# Designing a helical minibinder against an AP2-like DNA-binding domain

One arginine, projecting from a strand of the target, met a leucine, a phenylalanine and acidic side chains of the starting binder all at once. It belonged to an arginine-rich face of an AP2-like DNA-binding integrase domain-containing protein from Actinomycetes. All structures here were computer models, and all binding outcomes were predicted from them rather than measured.

Target sequence: MKGSTFRRCACRNPETGKHYGQSCPKLSNKRHGVWNVRQELPADEDGNRRTFRRSGYASKTEAQADLDKVRALLAIPSDDDPEGRTRIGDLLASVAAKKEAIPDFEETKRRFRTGQSLTAHMTVSEWLDE

Starting binder, 74 residues: SLARMMRITKRMKRRLERQYQRVYRRYRRLKRAGNPADAAELRQLEAEMDEMEYMLFELDDMENALEAMAAALA

A model of the two together, with the target as the first chain:
């Protein structure tokens, strides 16, 4: 699955009205644009393509640190566990949509191995049963 | 109002995500069929998905800006 950090700006080509995208001439200036994370995720149960997107990083280092965290979580399921990959994909798609902190690797790995819900939240009833 | 602009932005993101999945389902169907005559359409569908993803990043930026403005007013 492909993932990257990249700079992006809002500049538009006045001739076409479309964004320059990665071809913006001002992107040669390292202060132009913002850093972003894009990581392909496992498809959902219906086969829909999913992407982890996060924008607004001040530096490549901050963006790369988050990409590394996302990739570490994606590596938790083994290669022969497509259902496990879908579960991690569901988690990361939800984290991206809600703009939440990327979950801790060791806690997520523990919950994955024990079959617990991968979300950070449990009901009070669930906690009391422990 | 900031709350209204946020609701509009989230609605635009949901609509764009649904359109993305419609394009992706067609892309996947043609890709599975493996017909060489579909190569030009497959490239066009990829370009459409790339453009929609770029627009989704723009809407993410707008959400971030609106959230920052709301936080500054609180």
């Amino acid at each position: 699955m492909k993932g990257s950090t990249f700079r992006r700006c809002a500049c538009r080509n006045p001739e076409t009205g479309k964004h320059y995208g990665q071809s913006c001439p001002k992107l040669s200036n390292k202060r132009h644009g913002v850093w972003n994370v894009r990581q392909e995720l496992p498809a959902d149960e219906d086969g829909n393509r999913r992407t982890f997107r996060r924008s607004g990083y001040a530096s490549k280092t901050e963006a790369q640190a988050d990409l590394d965290k996302v990739r570490a979580l994606l590596a938790i399921p083994s290669d022969d566990d497509p259902e496990g990959r879908t579960r991690i994909g569901d988690l990361l798609a939800s984290v991206a949509a809600k703009k939440e902190a990327i979950p801790d690797f060791e806690e997520t790995k523990r919950r994955f191995r024990t079959g617990q819900s991968l979300t950070a939240h449990m009901t009070v009833s669930e906690w009391l049963d422990e | 109002s900031l709350a209204r602009m946020m609701r509009i932005t989230k609605r635009m993101k949901r609509r764009l995500e649904r359109q993305y999945q419609r394009v992706y389902r067609r892309y996947r169907r043609l890709k599975r069929a493996g017909n060489p005559a579909d190569a030009a359409e497959l490239r066009q569908l990829e370009a459409e998905m790339d453009e929609m993803e770029y627009m989704l990043f723009e809407l993410d930026d707008m959400e971030n800006a609106l959230e920052a403005m709301a936080a500054a007013l609180a």

That arginine was target R53. The binder's first helix ran past it and the target loop from G47 to R49, while the second reached target R8, R38 and K99. Each variant was compared with the parent sequence, the best design up to that point. All mutations were in the binder.

## Y20H and E53N

Binder Y20 rested on target R49, and binder E53 formed a salt bridge with target R38. Together, Y20H and E53N were predicted to be highly unfavorable for binding. No reliable pose emerged. Losing the charge opposite R38 was a plausible cause, although the histidine may have contributed.

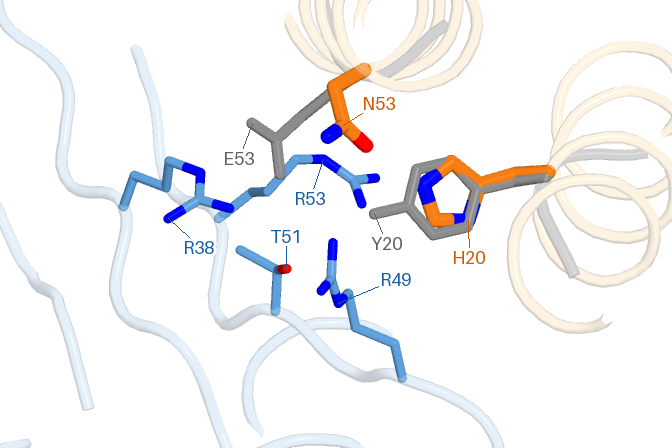
Y20H and E53N overlaid on the parent pose near target R38 and R49, with old side chains gray, new ones orange and target residues blue. These views use one predicted model apiece and draw its polar contacts as dashes; the description keeps to bonds found in a majority of the models.

## Q21Y and L56Y

Binder Q21 lay against target N48 and hydrogen-bonded to the R49 backbone, while binder L56 touched target R53. With Q21Y and L56Y, the variant was expected to bind far less well than the parent sequence. Its placement was uncertain, perhaps because the bulky rings fitted poorly.

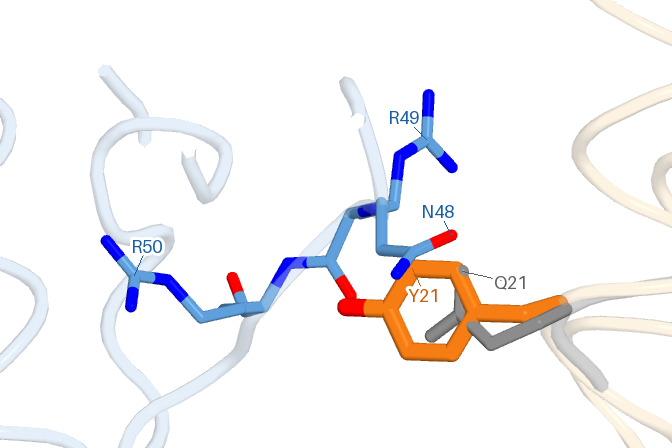
Q21Y overlaid on the parent pose beside target N48, R49 and R50.

## Q21G and E63N

Q21G removed the side chain that held the target loop, and E63N replaced a salt-bridge partner of target K99. Predicted affinity fell sharply. The model settled on no dependable arrangement. Glycine offers no side-chain hydrogen bond and tends to weaken helices, but the lost charge could also have mattered.

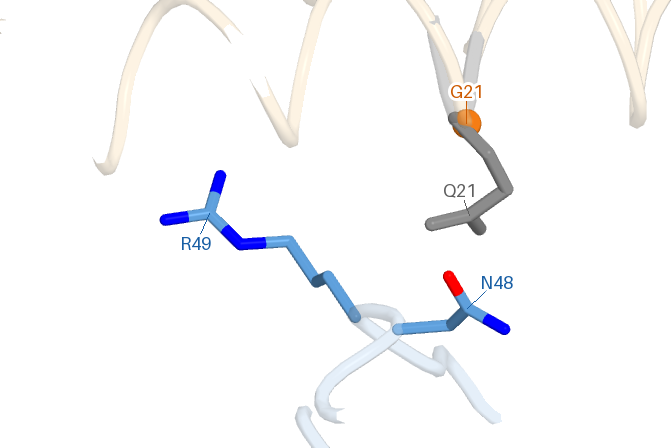
Q21G overlaid on the parent pose beside target N48 and R49.

## E58L and E63Y

Binder E58 paired with target R12 and hydrogen-bonded to H19, while binder E63 paired with target K99. The combination of E58L and E63Y severely impaired modelled binding. No convincing complex formed, possibly because two acids facing a basic surface had given way to greasier side chains.

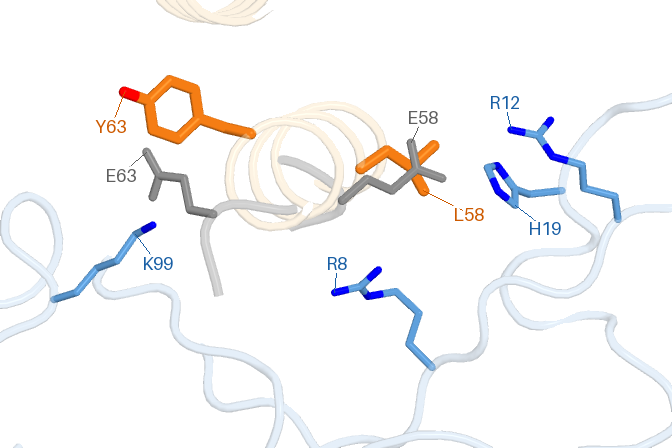
E58L and E63Y with target R8, R12, H19 and K99.

## Y54E and N64D

Binder Y54 lay on target R8, H19 and G21 and hydrogen-bonded to the C9 backbone. Binder N64 hydrogen-bonded to target K99. Y54E with N64D seemed not to matter for predicted binding. E54 formed a salt bridge with target R8, and D64 one with K99, perhaps offsetting the lost tyrosine contacts. Neither mutation was kept.

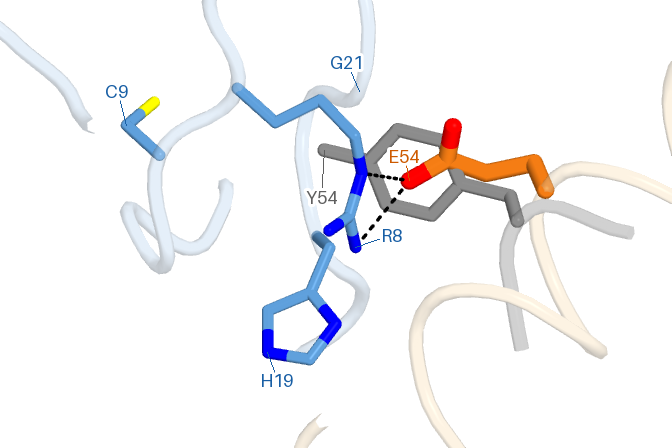
Y54E with target R8, C9, H19 and G21.

## L56M and E67V

Binder L56 leaned on target R53, and binder E67 was salt-bridged to target K99. With L56M and E67V, the binder likely ranked alongside the parent sequence in predicted binding. Flexible methionine preserved the R53 contact, whereas V67 made no lasting contact. The E67 bridge appeared dispensable, perhaps because binder E63 also served K99. The parent sequence stayed.

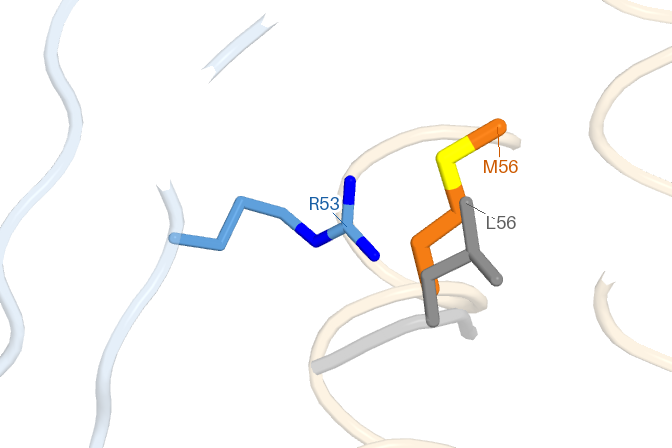
L56M beside target R53.

## L56E and F57Q

Binder L56 touched target R53, and binder F57 nestled among target F6, R8, N36, R38 and R53. L56E with F57Q was computed to be very unfavorable for binding. The binder could not be placed with confidence. Arginine side chains offer flat faces and hydrocarbon stems as well as charge, and these polar replacements probably covered them poorly.

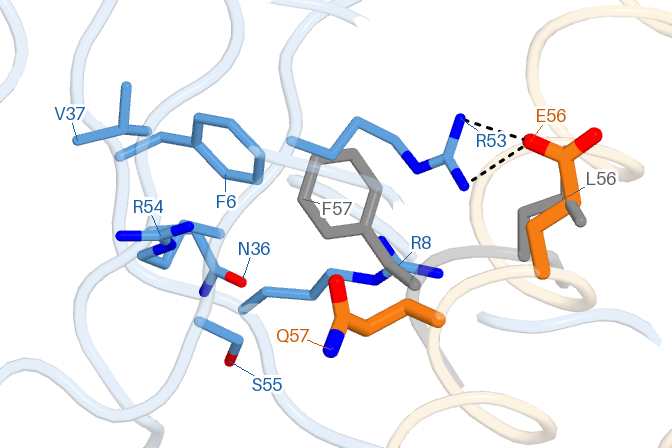
L56E and F57Q among target F6, R8, N36 and R53.

## E17D and F57Y

E17D shortened an acid salt-bridged to target R53, and F57Y added a hydroxyl to the ring beside target F6. The parent sequence was expected to remain the better binder. D17 lost steady contact, while Y57 kept its neighbors except target R38. Binder E51 gained bonds to target R12 and H19, but binder Y54 lost its bond to C9. Shorter reach or a poorly accommodated hydroxyl could have explained the decline.

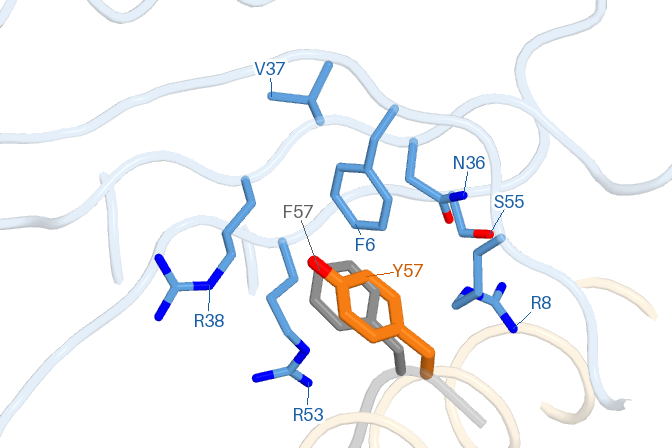
F57Y among target F6, R8, N36, R38 and R53.

## Y24W and E58Q

Binder Y24 rested on target R49, and binder E58 engaged target R12 and H19. With Y24W and E58Q, predicted affinity rose, and this variant became the parent sequence. W24 still lay on R49, offering a broader ring. Q58 touched target A10 and hydrogen-bonded to R8 and the C9 backbone. An amide can donate hydrogen bonds as well as accept them, which may have suited this loop, but neither mutation was tested alone.

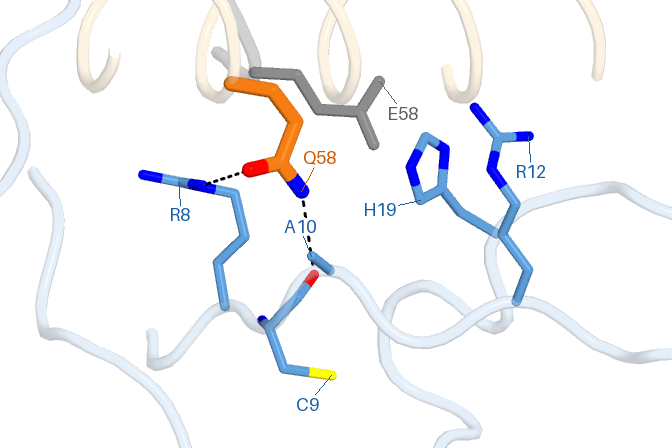
E58Q with target R8, C9, A10, R12 and H19.

## Q21G and E53G

Binder Q21 still held target N48 and R49, and binder E53 still paired with target R38. Replacing both with glycine greatly impaired predicted binding. No trustworthy pose remained. The variant had probably sacrificed an anchor on each helix, along with some helical stability.

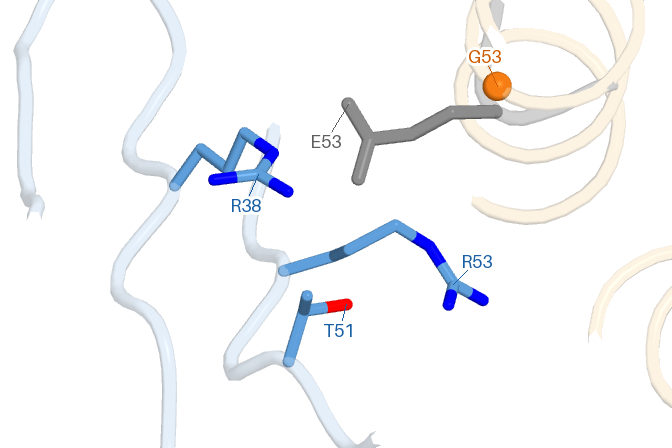
E53G overlaid on the parent pose near target R38, T51 and R53.

## Y20F and L56F

Binder Y20 now hydrogen-bonded to target R49 as well as resting on it, and binder L56 touched target R53. Y20F with L56F seemed to hurt modelled binding. Both rings kept their neighbors, but F20 lacked the hydrogen bond. The bridge from binder E17 to target R53 also vanished, as did the bond from binder Q58 to target R8. The larger F56 may have disturbed R53.

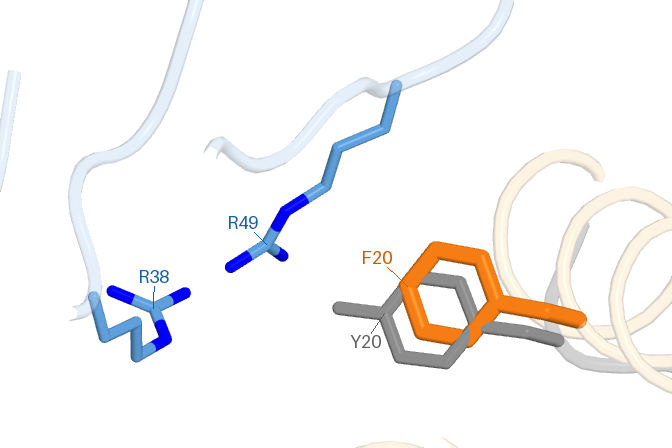
Y20F near target R38 and R49.

## R28I and Y54F

Binder R28 hydrogen-bonded to the backbone of target G47, and binder Y54 now did so to that of target G21. With R28I and Y54F, predicted binding ranked about level with the parent sequence, which was retained. Both bonds disappeared, as did that from binder Q58 to target C9, yet F54 still lay on target R8, H19 and G21. Those bonds apparently contributed little.

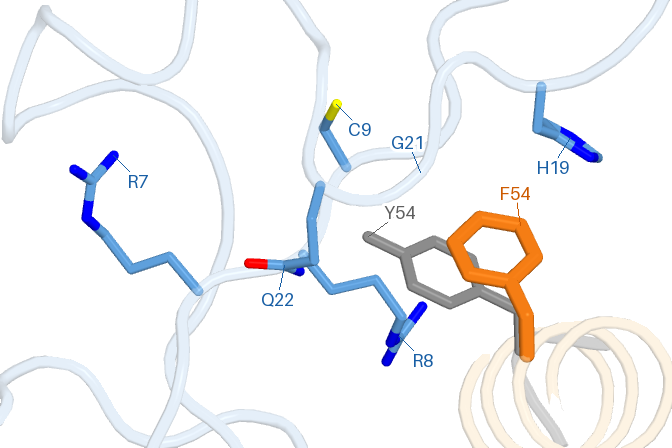
Y54F with target R8, C9, H19 and G21.

## E17S and Q21R

Binder E17 paired with target R53, and binder Q21 bonded to the backbone of target R49. E17S with Q21R was unfavorable for predicted binding. S17 made no stable contact, and R21 touched target N48 but lost the backbone bond. A new hydrogen bond from binder R25 to target N48 apparently failed to compensate.

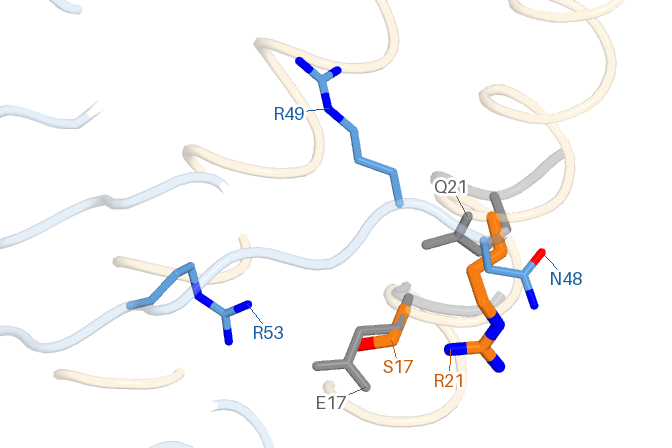
E17S and Q21R with target N48, R49 and R53.

## Y20D and Y54E

Binder Y20 lay on target R49, and binder Y54 on target R8, H19 and G21. With Y20D and Y54E, the variant was predicted to outperform the parent sequence, and it took that role. D20 formed a salt bridge with target R49, and E54 one with R8. Binder E51 gained a bridge to target K18 and binder N64 a bond to the S55 backbone, although binder Q58 lost its bond to target R8. Charge complementarity probably helped. Y54E had earlier appeared in a neutral variant, hinting at a role for D20 or the changed background.

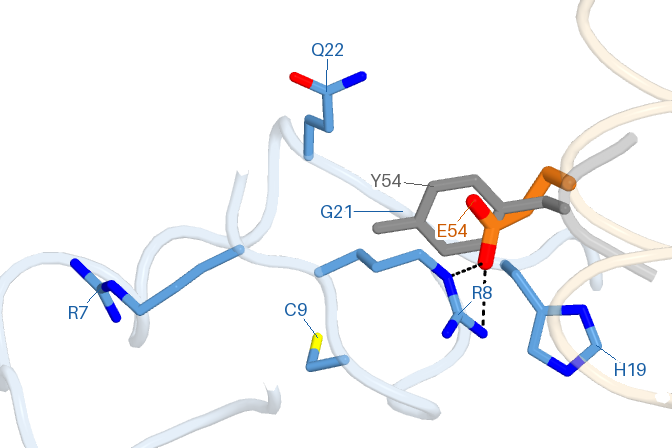
Y54E with target R8, C9, H19 and G21.

## R25K and Q58R

Binder R25 only grazed target N48, while binder Q58 bonded to the target C9 backbone and touched A10 and H19. With R25K and Q58R, predicted affinity went down. K25 had no persistent partner, and R58 kept only H19. Binder E51 and E54 also lost their packing against target K18 and G21, respectively. Another positive charge probably suited this basic patch poorly.

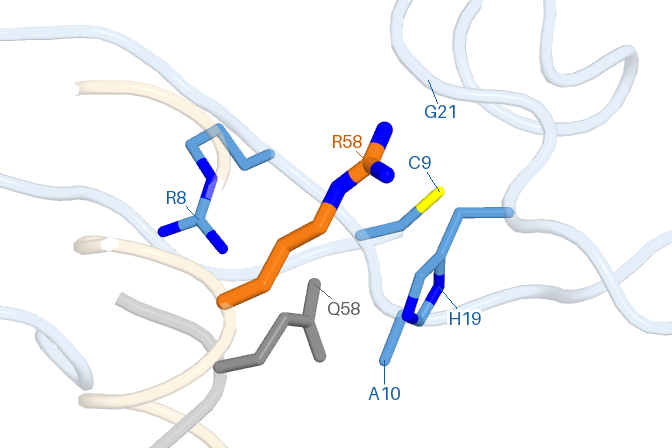
Q58R with target R8, C9, A10 and H19.

## E53D and Q58R

E53D shortened the acid paired with target R38, and Q58R again replaced the amide bonded to target C9. The pair badly impaired computed binding. D53 kept its salt bridge, but R58 sat near the like charge of target R8, and binder E51 lost its bridge to target K18. New packing of binder M49 on target R49 and binder F57 on target R38 did not compensate. Repulsion likely contributed, and the steeper fall suggested that the shorter acid also carried a cost.

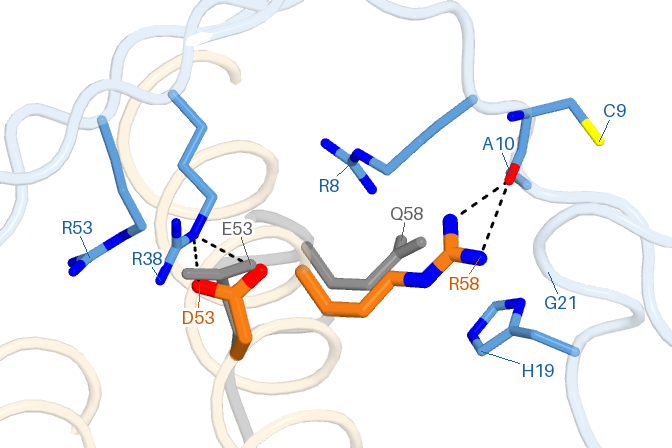
E53D and Q58R with target R8, H19, R38 and R53.

## The final design

The best design carried Y20D, Y24W, Y54E and E58Q. It was predicted to bind better than the starting binder, through a confidently modelled interface.

Final sequence: SLARMMRITKRMKRRLERQDQRVWRRYRRLKRAGNPADAAELRQLEAEMDEMEEMLFQLDDMENALEAMAAALA

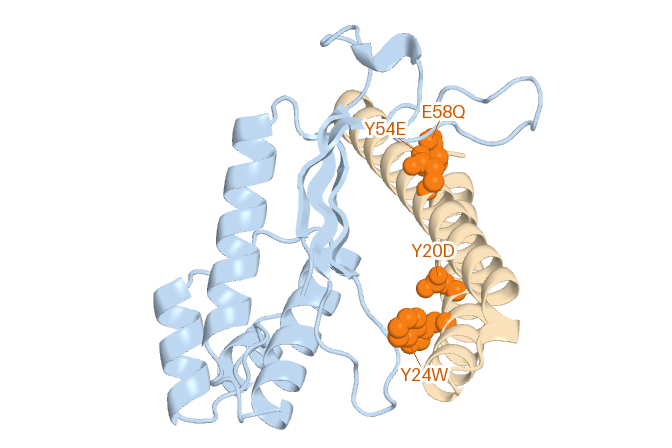
The final complex, with the target pale blue, the binder pale orange and the side chains that differ from the start as orange spheres.

## What the target wanted

The predictions favored acids facing the target's basic residues: binder E17 and D60 at R53, D20 at R49, E53 at R38, E54 and D61 at R8, E51 at K18, and E63 at K99. These surrounded nonpolar packing by binder F57 beside target F6, leucine or methionine at binder position 56, and tryptophan at 24. Glutamines at binder positions 21 and 58 supplied hydrogen bonds to the target backbone. Binder positions 28, 54 and 67 appeared more tolerant.

Because mutations came in pairs, individual effects remained inferences. Still, the predictions disfavored shortening E17 or E53, replacing Q21 or F57, removing the charge at 63, placing an aromatic ring at 56, and bringing an arginine at 58 toward target R8.